Designing an antibody Fv against a streptococcal DUF6287 protein

A proline in a glycine-rich loop is the landmark of this site on a DUF6287 domain-containing protein from Streptococcus. Beside it lie strands bearing small and hydrophobic side chains, and a second loop with a pair of glutamines. All structures and binding outcomes here are predicted from models of the complex, and none is measured.

Target, possibly one domain of the protein: MASEQTSSGDLNIDQILNGDYTSLAGTWKNGRGQTFEFSDEGMLEGMNISSPRESSYGTVTLACGAANGAPGGFAIEVYPTGVKNPKGDHSDSSQTRLIAGQQFIDFPAEAYYYRE

Starting Fv: VH: QVQLQQSGAELAKPGASVNLSCKASGYTSPGSAFHWVKQRPGQGLEWIGYINLENGYTSYNQQFKDKATLTADKSSSTAYMQLSRLTYEDSSVYYCARHEWDPEDFFDGMDVWGTGTTVTVSS VL: DVLMTQIPLSLPVSLGDQASISCRSSQNLFNQYGAFNIEWYLQKPGQSPKLLIYKLFNRASGVPDRFSGSGSGTDFTLKISRVEAEDLGVYYCFQLTHEPYTFGSGTKLEIK

In silico complex, binder last:
């Protein structure tokens, strides 16, 4: 098997790991009505995205902090299609989705962000 | 190893101004924020505000907006606080503290504190 | 402004006791990204505050594992499983979710 195969046609995991976030561009919404709005360059307004890190199970974690230095840094974990949260997965894994937080746990279904 | 060196004690009269400094030695990451905290003798802690060393962005507790002015010199890694129109109630120890966001370790906290600068306002 | 109500104000203990300090916020301290922006400090007499716990439950570097933080929403607790003499002083909780950032009033941990 090739070293890594993602089945998400709209994400580019290799580019994300190299600091190119353009494949994240657009609006993502969770079941609570919360959104991430990534620019065409894949950036969040007022935020710095950095430190992409591949997990052992096929996700990528991104560190996010306020550009103005405010406290409250967090992570976004990017889930390609078919990749499941090993802590328990209540999401629709047939889709690309994101989760945000400071601990990666078994999240309820409504916490996951999907492309609009 | 980061340390914060604060300027020495200040003795001032009511109505005067004083300038306090806080110099970071050792590595500070880009975007480090320097917070200022007031403590009156025998009392608790009050947050004054912060300044981002990289870009000069400031945020103030509204109670101190007309009392304190925060500035920074990026080249010397020094944060400054001017206290104006001093009254006896401004007599306190003033601390600076570095807030660090480390995305590699997901660290996000005020981990380094200076030893404080005592300001005494008396006639 | 977020009010941080800290109880007790004074906590007399014998060395070796377990100690528990509570802090209640007037507002939810989870931000929109699910982050917990609460810290705990110890201030010993004549010293500056020292960070013990950041983001609710993470021990700062060099802090012994007898210290632990916990809580949810608006109710937060610092526990010391076995008090040592070096633990005596004033403990503060501090919220950094909603500006202006605010400290609790402090809890003095002292010998009975």
């Amino acid at each position: 098997m090739a070293s890594e195969q993602t089945s998400s046609g709209d994400l580019n995991i290799d580019q994300i790991l190299n600091g190119d976030y353009t494949s994240l561009a657009g609006t993502w919404k969770n079941g609570r009505g919360q959104t991430f709005e990534f620019s065409d360059e894949g950036m969040l307004e007022g935020m710095n995205i950095s430190s992409p890190r591949e997990s052992s199970y096929g996700t990528v974690t991104l560190a996010c902090g306020a550009a103005n230095g405010a406290p409250g840094g967090f992570a976004i974990e990017v889930y390609p299609t078919g990749v499941k949260n090993p802590k328990g997965d209540h999401s629709d894994s047939s889709q690309t989705r994101l989760i945000a937080g400071q601990q990666f746990i078994d999240f309820p279904a409504e916490a996951y962000y999907y492309r609009e | 190893q980061v340390q914060l060196q604060q300027s020495g004690a200040e003795l001032a009269k009511p109505g005067a101004s004083v300038n306090l400094s806080c110099k970071a030695s050792g590595y500070t990451s880009p975007g480090s924020a320097f917070h200022w905290v007031k403590q009156r003798p025998g009392q608790g802690l009050e947050w004054i505000g912060y300044i981002n060393l990289e870009n000069g962005y400031t945020s103030y507790n509204q109670q101190f907006k007309d009392k304190a002015t925060l500035t920074a010199d990026k080249s010397s890694s020094t944060a400054y606080m001017q206290l104006s129109r001093l009254t006896y109630e401004d007599s306190s120890v003033y601390y600076c503290a570095r807030h660090e966001w480390d995305p590699e370790d997901f660290f996000d906290g005020m981990d380094v504190w200076g030893t404080g600068t005592t300001v005494t306002v008396s006639s | 402004d977020v009010l941080m109500t800290q109880i007790p104000l004074s906590l007399p203990v014998s060395l070796g006791d377990q100690a528990s300090i509570s802090c209640r916020s007037s507002q939810n301290l989870f931000n929109q990204y699910g982050a917990f922006n609460i810290e705990w400090y110890l201030q010993k007499p004549g010293q500056s505050p020292k960070l013990l716990i950041y983001k609710l439950f993470n021990r700062a570097s060099g802090v012994p594992d007898r210290f632990s933080g916990s809580g949810s929403g608006t109710d937060f607790t610092l526990k010391i499983s076995r008090v040592e003499a070096e633990d005596l002083g004033v403990y503060y909780c501090f919220q950094l979710t909603h500006e202006p950032y605010t400290f609790g009033s402090g809890t003095k941990l002292e010998i009975k």

HC and LC mark the binder's heavy and light chains, each numbered sequentially. At the outset, target P71 lies against HC H99, LC L96 and LC Y101. CDR-H2 meets target N68 to A70, CDR-H3 reaches across the strands, and CDR-L1 and CDR-L2 cover the region around target F74 and Q102. Each variant is built on the running best and compared with it.

LC L96→N, in CDR-L3, is predicted to be neutral. The leucine rests against target P71, while asparagine finds no lasting partner. HC A33 picks up the proline and HC N52 engages target G69, but HC Y50 leaves that glycine, and hydrogen bonds to target G72 and Q102 disappear. These changes may roughly cancel, and the starting design remains the running best.

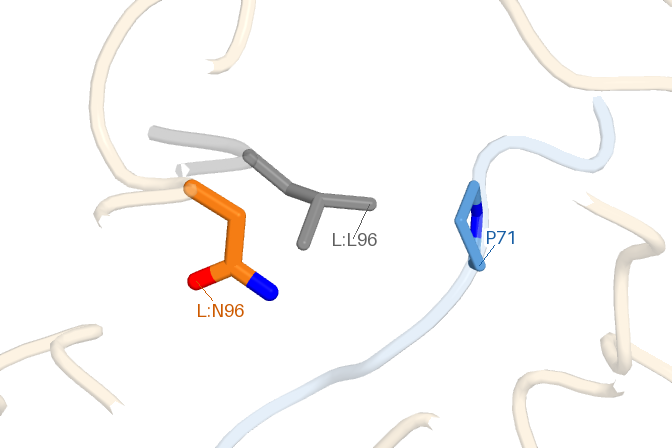
LC L96→N beside target P71, with the old side chain in gray, the new one in orange and target residues in blue. In every panel, a dashed line is a polar contact in that particular model; only those that persist from model to model count as bonds in the text.

With HC A33→T, in CDR-H1, the modelled interface improves. Alanine only grazes target G69, whereas threonine sits firmly against it, and HC Y50 gives up its own contact there. Glycine leaves the loop backbone exposed, so a slightly larger, branched side chain probably fills the space better. The replacement joins the running best.

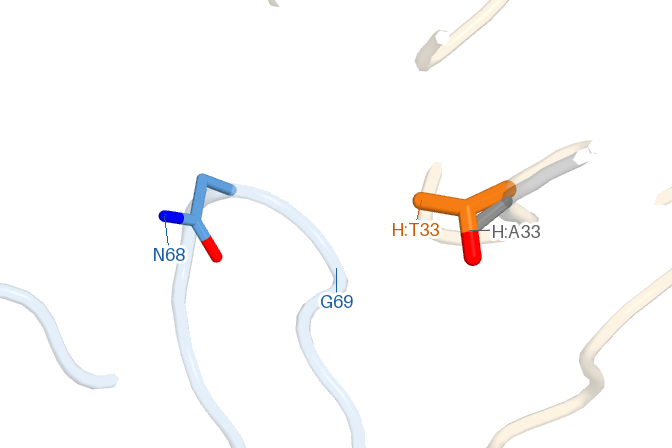
HC A33→T with target N68 and G69.

LC F36→K, in CDR-L1, is computed to be strongly unfavorable. Either residue hydrogen-bonds to target Q102 through its own backbone, so the differences lie elsewhere. HC F106 loses target F74 and Q102, and HC N52 loses its bond to the N68 backbone, despite new contacts from HC Y50 and LC N37. The phenyl ring may support neighboring binder loops in a way that a flexible, charged chain cannot. Phenylalanine stays.

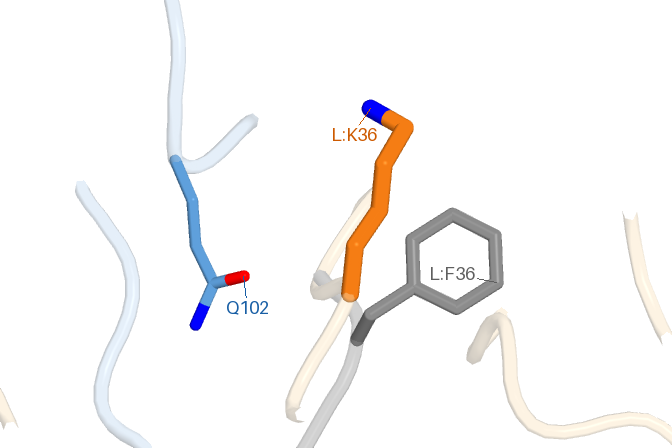
LC F36→K next to target Q102.

Computed binding goes down with HC F106→Y, in CDR-H3. Phenylalanine touches target F74, A75 and Q102, but tyrosine holds only A75. The added hydroxyl needs room and a polar partner, and accommodating it seems to draw the ring away from its other neighbors. The replacement is dropped.

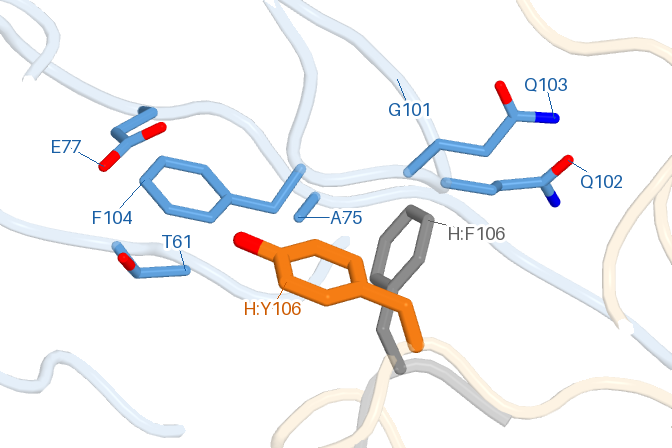
HC F106→Y, with the old binder overlaid on the new pose, among target residues including A75 and Q102.

LC Y33→W, in CDR-L1, is predicted to be deleterious. Both rings lie on the hydrophobic patch of target F36, M47 and F74, but tryptophan lacks the backbone-to-backbone hydrogen bond that tyrosine makes with target G101. The backbone of LC K55 also releases target Q102, although LC N37 bonds to it instead. The larger ring probably displaces the loop, and tyrosine is retained.

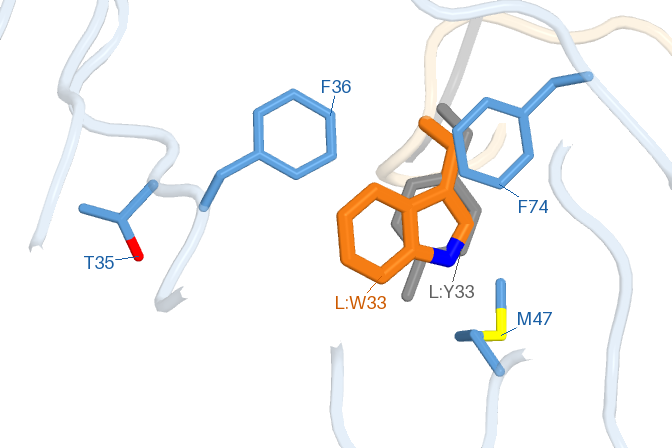
LC Y33→W against target F36, M47 and F74.

The modelled interface deteriorates sharply with HC H99→F, in CDR-H3. Phenylalanine still touches target P71, and the only contact lost is the bond from the LC K55 backbone to target Q102, which hardly explains so large a drop. Histidine's smaller ring or its polar nitrogens may matter in this spot. The running best is unchanged.

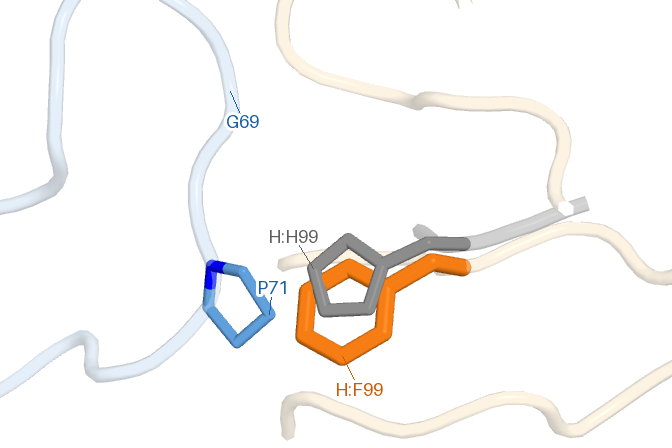
HC H99→F near target G69 and P71.

HC Y57→D, in CDR-H2, is computed to be favorable. Old and new side chains both lean on target N68, so the contacts do not account for the gain. A short, polar residue may simply suit this asparagine-bearing stretch of loop better than a large ring. Aspartate is carried forward alongside HC T33.

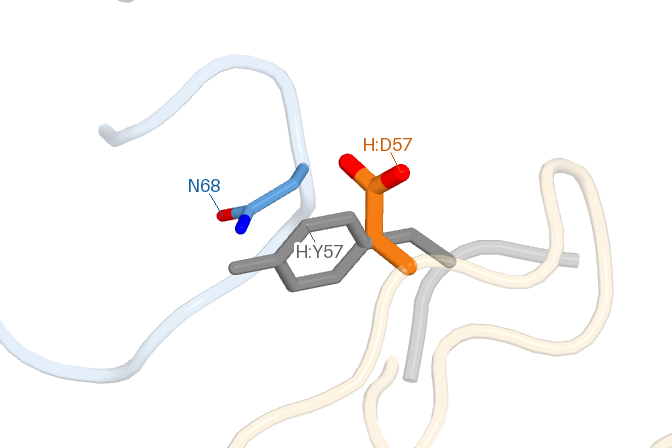
HC Y57→D beside target N68.

With LC A35→V, in CDR-L1, computed binding goes up. Alanine reaches only target Q102, while valine also meets F74 and G101. Its extra methyl groups appear to fill a small nonpolar gap between the target's strands and the glutamine loop, with no existing contact sacrificed. Valine becomes part of the running best.

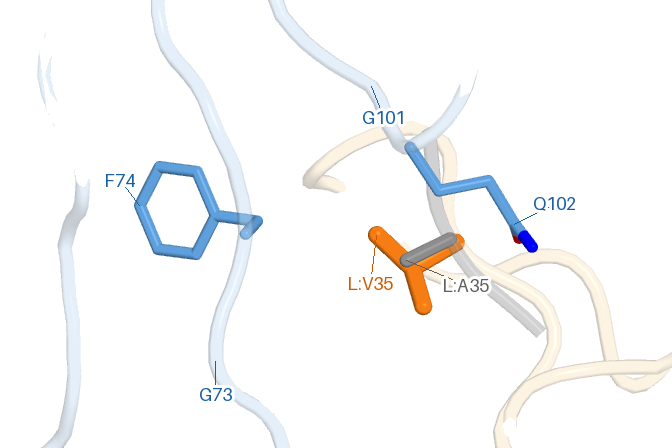
LC A35→V among target G73, F74, G101 and Q102.

LC K55→S, in CDR-L2, is computed to be unfavorable. Lysine's side chain hydrogen-bonds to the backbone of target G73, and its own backbone bonds to Q102. Serine touches and bonds to Q102 but no longer reaches G73. HC F106 shifts from target F74 and Q102 toward T61 and A63, HC W101 picks up F74, and HC D57 leaves N68. Lysine seems to help hold the two target loops in register with the binder, and it stays.

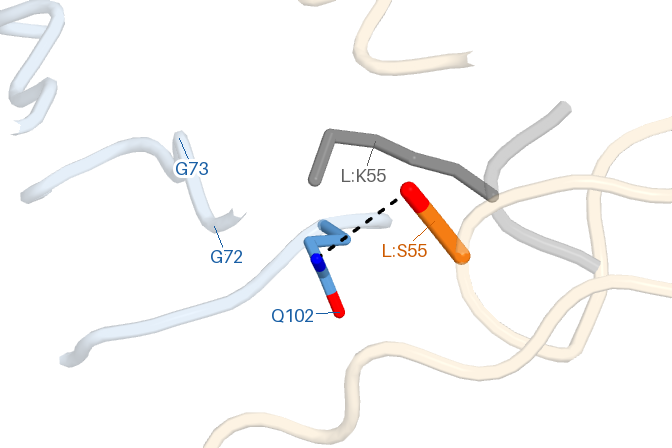
LC K55→S with target G72, G73 and Q102.

Computed binding is essentially unchanged by LC E99→L, in CDR-L3. Neither residue makes a lasting contact with the target, which likely explains why exchanging a charge for a hydrocarbon matters so little. Glutamate is left in place.

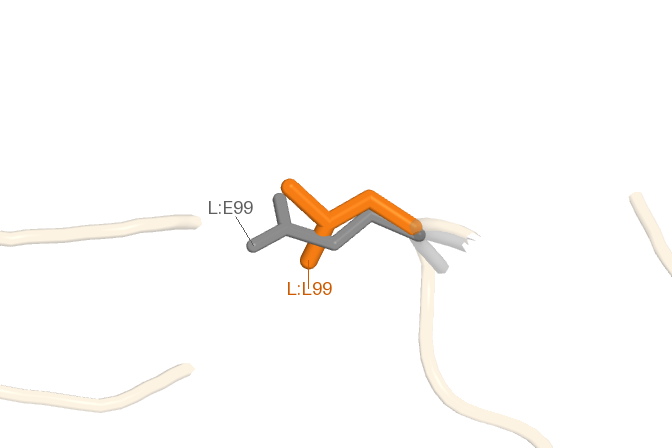
LC E99→L, with no target residue close enough to be drawn.

LC Y33→F is predicted to be neutral. Phenylalanine keeps the contacts with target F36, M47 and F74, along with the backbone bond to G101. Taken with the tryptophan variant, this suggests that ring size matters and the hydroxyl is dispensable. The running best keeps its tyrosine.

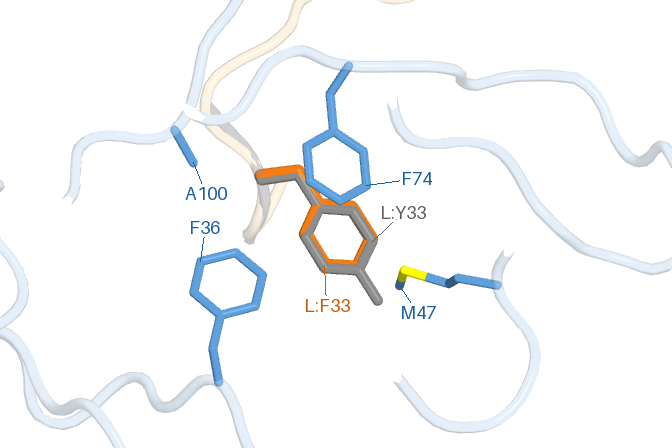
LC Y33→F against target F36, M47, F74 and A100.

For LC K55→Y, computed binding goes down steeply. Tyrosine preserves a hydrogen bond to the target G73 backbone and lies against Q102, but its own backbone no longer bonds to that glutamine. LC Y33 also loses target M47 and G101, and LC F57 loses Q102. Reaching G73 is evidently not enough: lysine's slender shape, and perhaps its charge, seem to matter too. The variant is set aside.

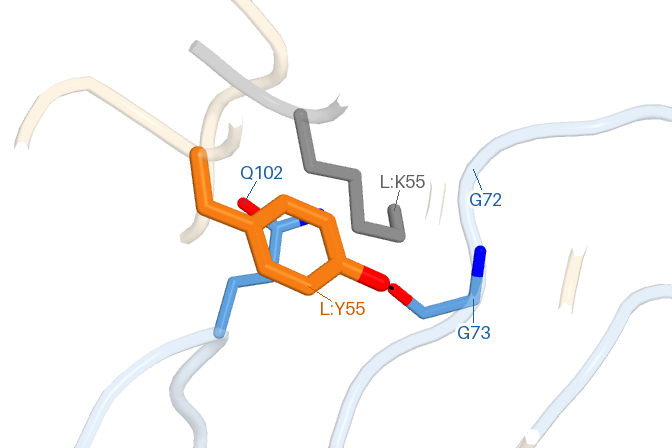
LC K55→Y with target G72, G73 and Q102.

The modelled interface is about as good with LC F57→Y, in CDR-L2, as without it. Both rings rest against target Q102 and Q103, and tyrosine adds a hydrogen bond to Q102. Such a bond may only replace one made with water, giving little net return. Phenylalanine remains.

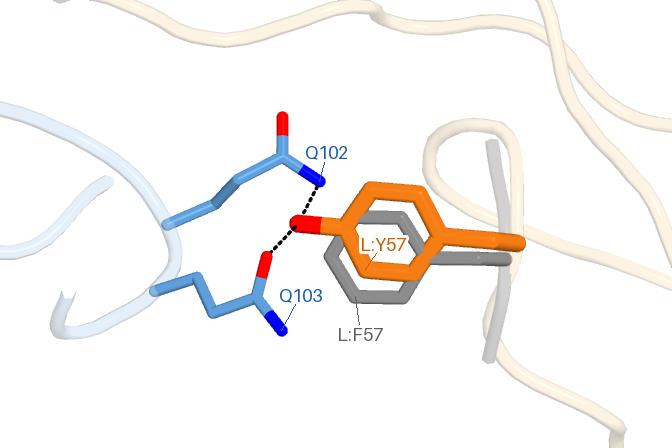
LC F57→Y beside target Q102 and Q103.

LC Y101→M, in CDR-L3, is predicted to be deleterious. Methionine still touches target P71, but HC H35 loses the proline, HC T33 loses G69 and HC D57 loses N68. Flat aromatic faces pair well with proline, and a flexible chain probably seats the whole loop less securely. Tyrosine is kept.

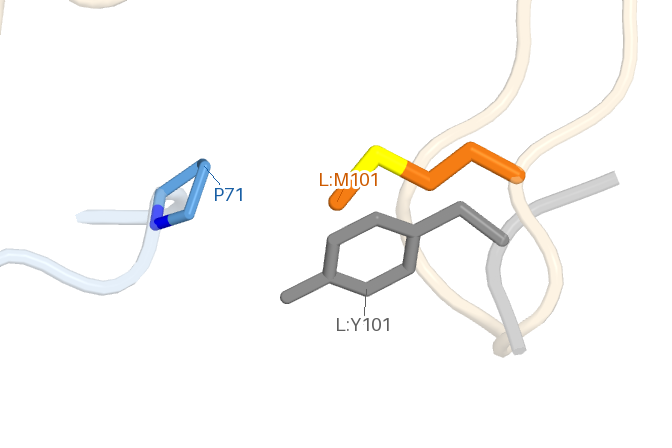
LC Y101→M against target P71.

HC G31→A, in CDR-H1, leaves computed binding about level. Both residues merely brush target G69, so the added methyl seems too peripheral to fill anything useful. It is not carried forward.

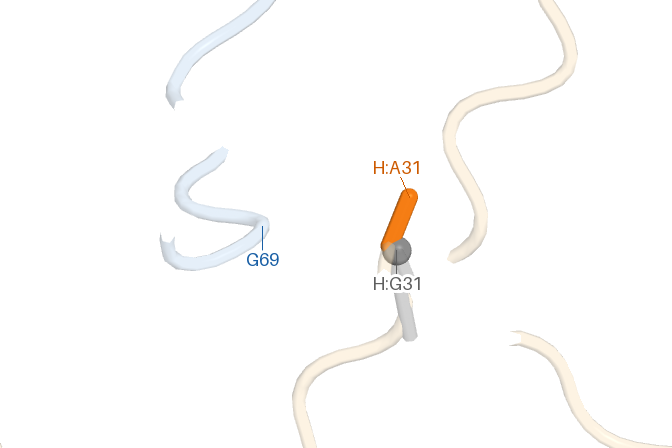
HC G31→A near target G69.

HC H99→I is computed to be highly unfavorable. Isoleucine maintains contact with target P71, and HC D108 now touches it too, while HC F106 trades target Q102 for A63 and HC D57 leaves N68. Since aromatic and aliphatic replacements both fare badly, hydrophobic contact alone appears insufficient. Histidine's particular shape and polarity are the likelier requirement, and it stays.

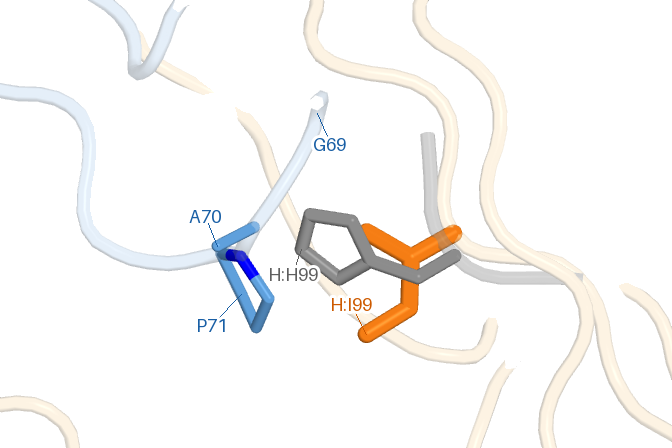
HC H99→I with target G69, A70 and P71.

With LC V35→E, the modelled interface deteriorates markedly. Glutamate still touches target F74 and Q102 and adds a hydrogen bond to the F74 backbone, but loses G101. HC F106 slides from target Q102 toward T61 and A63, and the LC Q32 backbone bonds to target Y113. The new bonds probably cannot repay the cost of putting a longer, charged side chain in a gap that suits valine. The replacement is discarded.

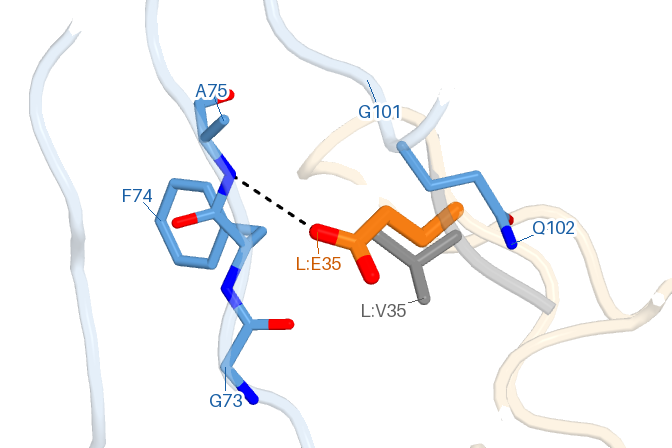
LC V35→E among target G73, F74, A75, G101 and Q102.

The best design overall combines HC A33→T/Y57→D with LC A35→V. Its computed binding is far better than that of the starting Fv, and its interface is modelled with confidence.

Final Fv: VH: QVQLQQSGAELAKPGASVNLSCKASGYTSPGSTFHWVKQRPGQGLEWIGYINLENGDTSYNQQFKDKATLTADKSSSTAYMQLSRLTYEDSSVYYCARHEWDPEDFFDGMDVWGTGTTVTVSS VL: DVLMTQIPLSLPVSLGDQASISCRSSQNLFNQYGVFNIEWYLQKPGQSPKLLIYKLFNRASGVPDRFSGSGSGTDFTLKISRVEAEDLGVYYCFQLTHEPYTFGSGTKLEIK

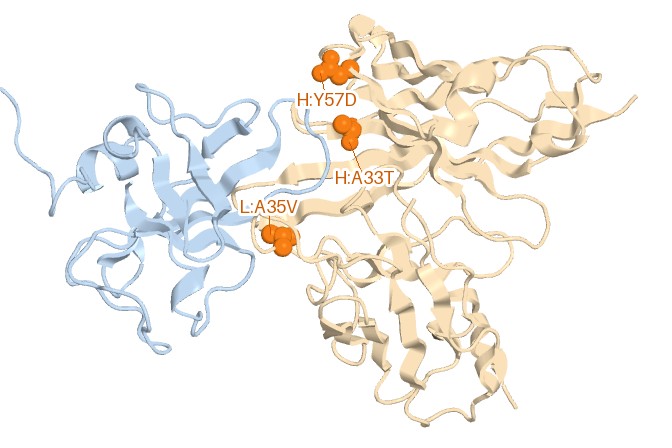
The whole final complex, with the target in pale blue, the binder in pale orange and side chains that differ from the start as orange spheres.

The predictions favor a binder that closely cradles the target's proline loop. Around target P71, that means histidine at HC 99 and an aromatic ring at LC 101, with HC H35 alongside and more latitude at LC 96. Threonine at HC 33 suits target G69, and aspartate at HC 57 suits N68. In the final model, HC N52 and D108 bond to the loop's backbone, HC W101 covers target A63 to G65, and HC E104 engages S51 and R53, though none of these was varied.

Around target F74 and Q102, the models prefer phenylalanine at HC 106 and LC 36, a compact hydrophobic valine at LC 35, and a long, slim lysine at LC 55. Either tyrosine or phenylalanine serves at LC 33 and LC 57. The changes to avoid, by these predictions, are extra bulk at LC 33 or HC 106, charge at LC 35 or LC 36, a purely hydrophobic residue at HC 99, and a short or aromatic one at LC 55. Snugly filling small gaps is predicted to do more for binding here than adding hydrogen bonds.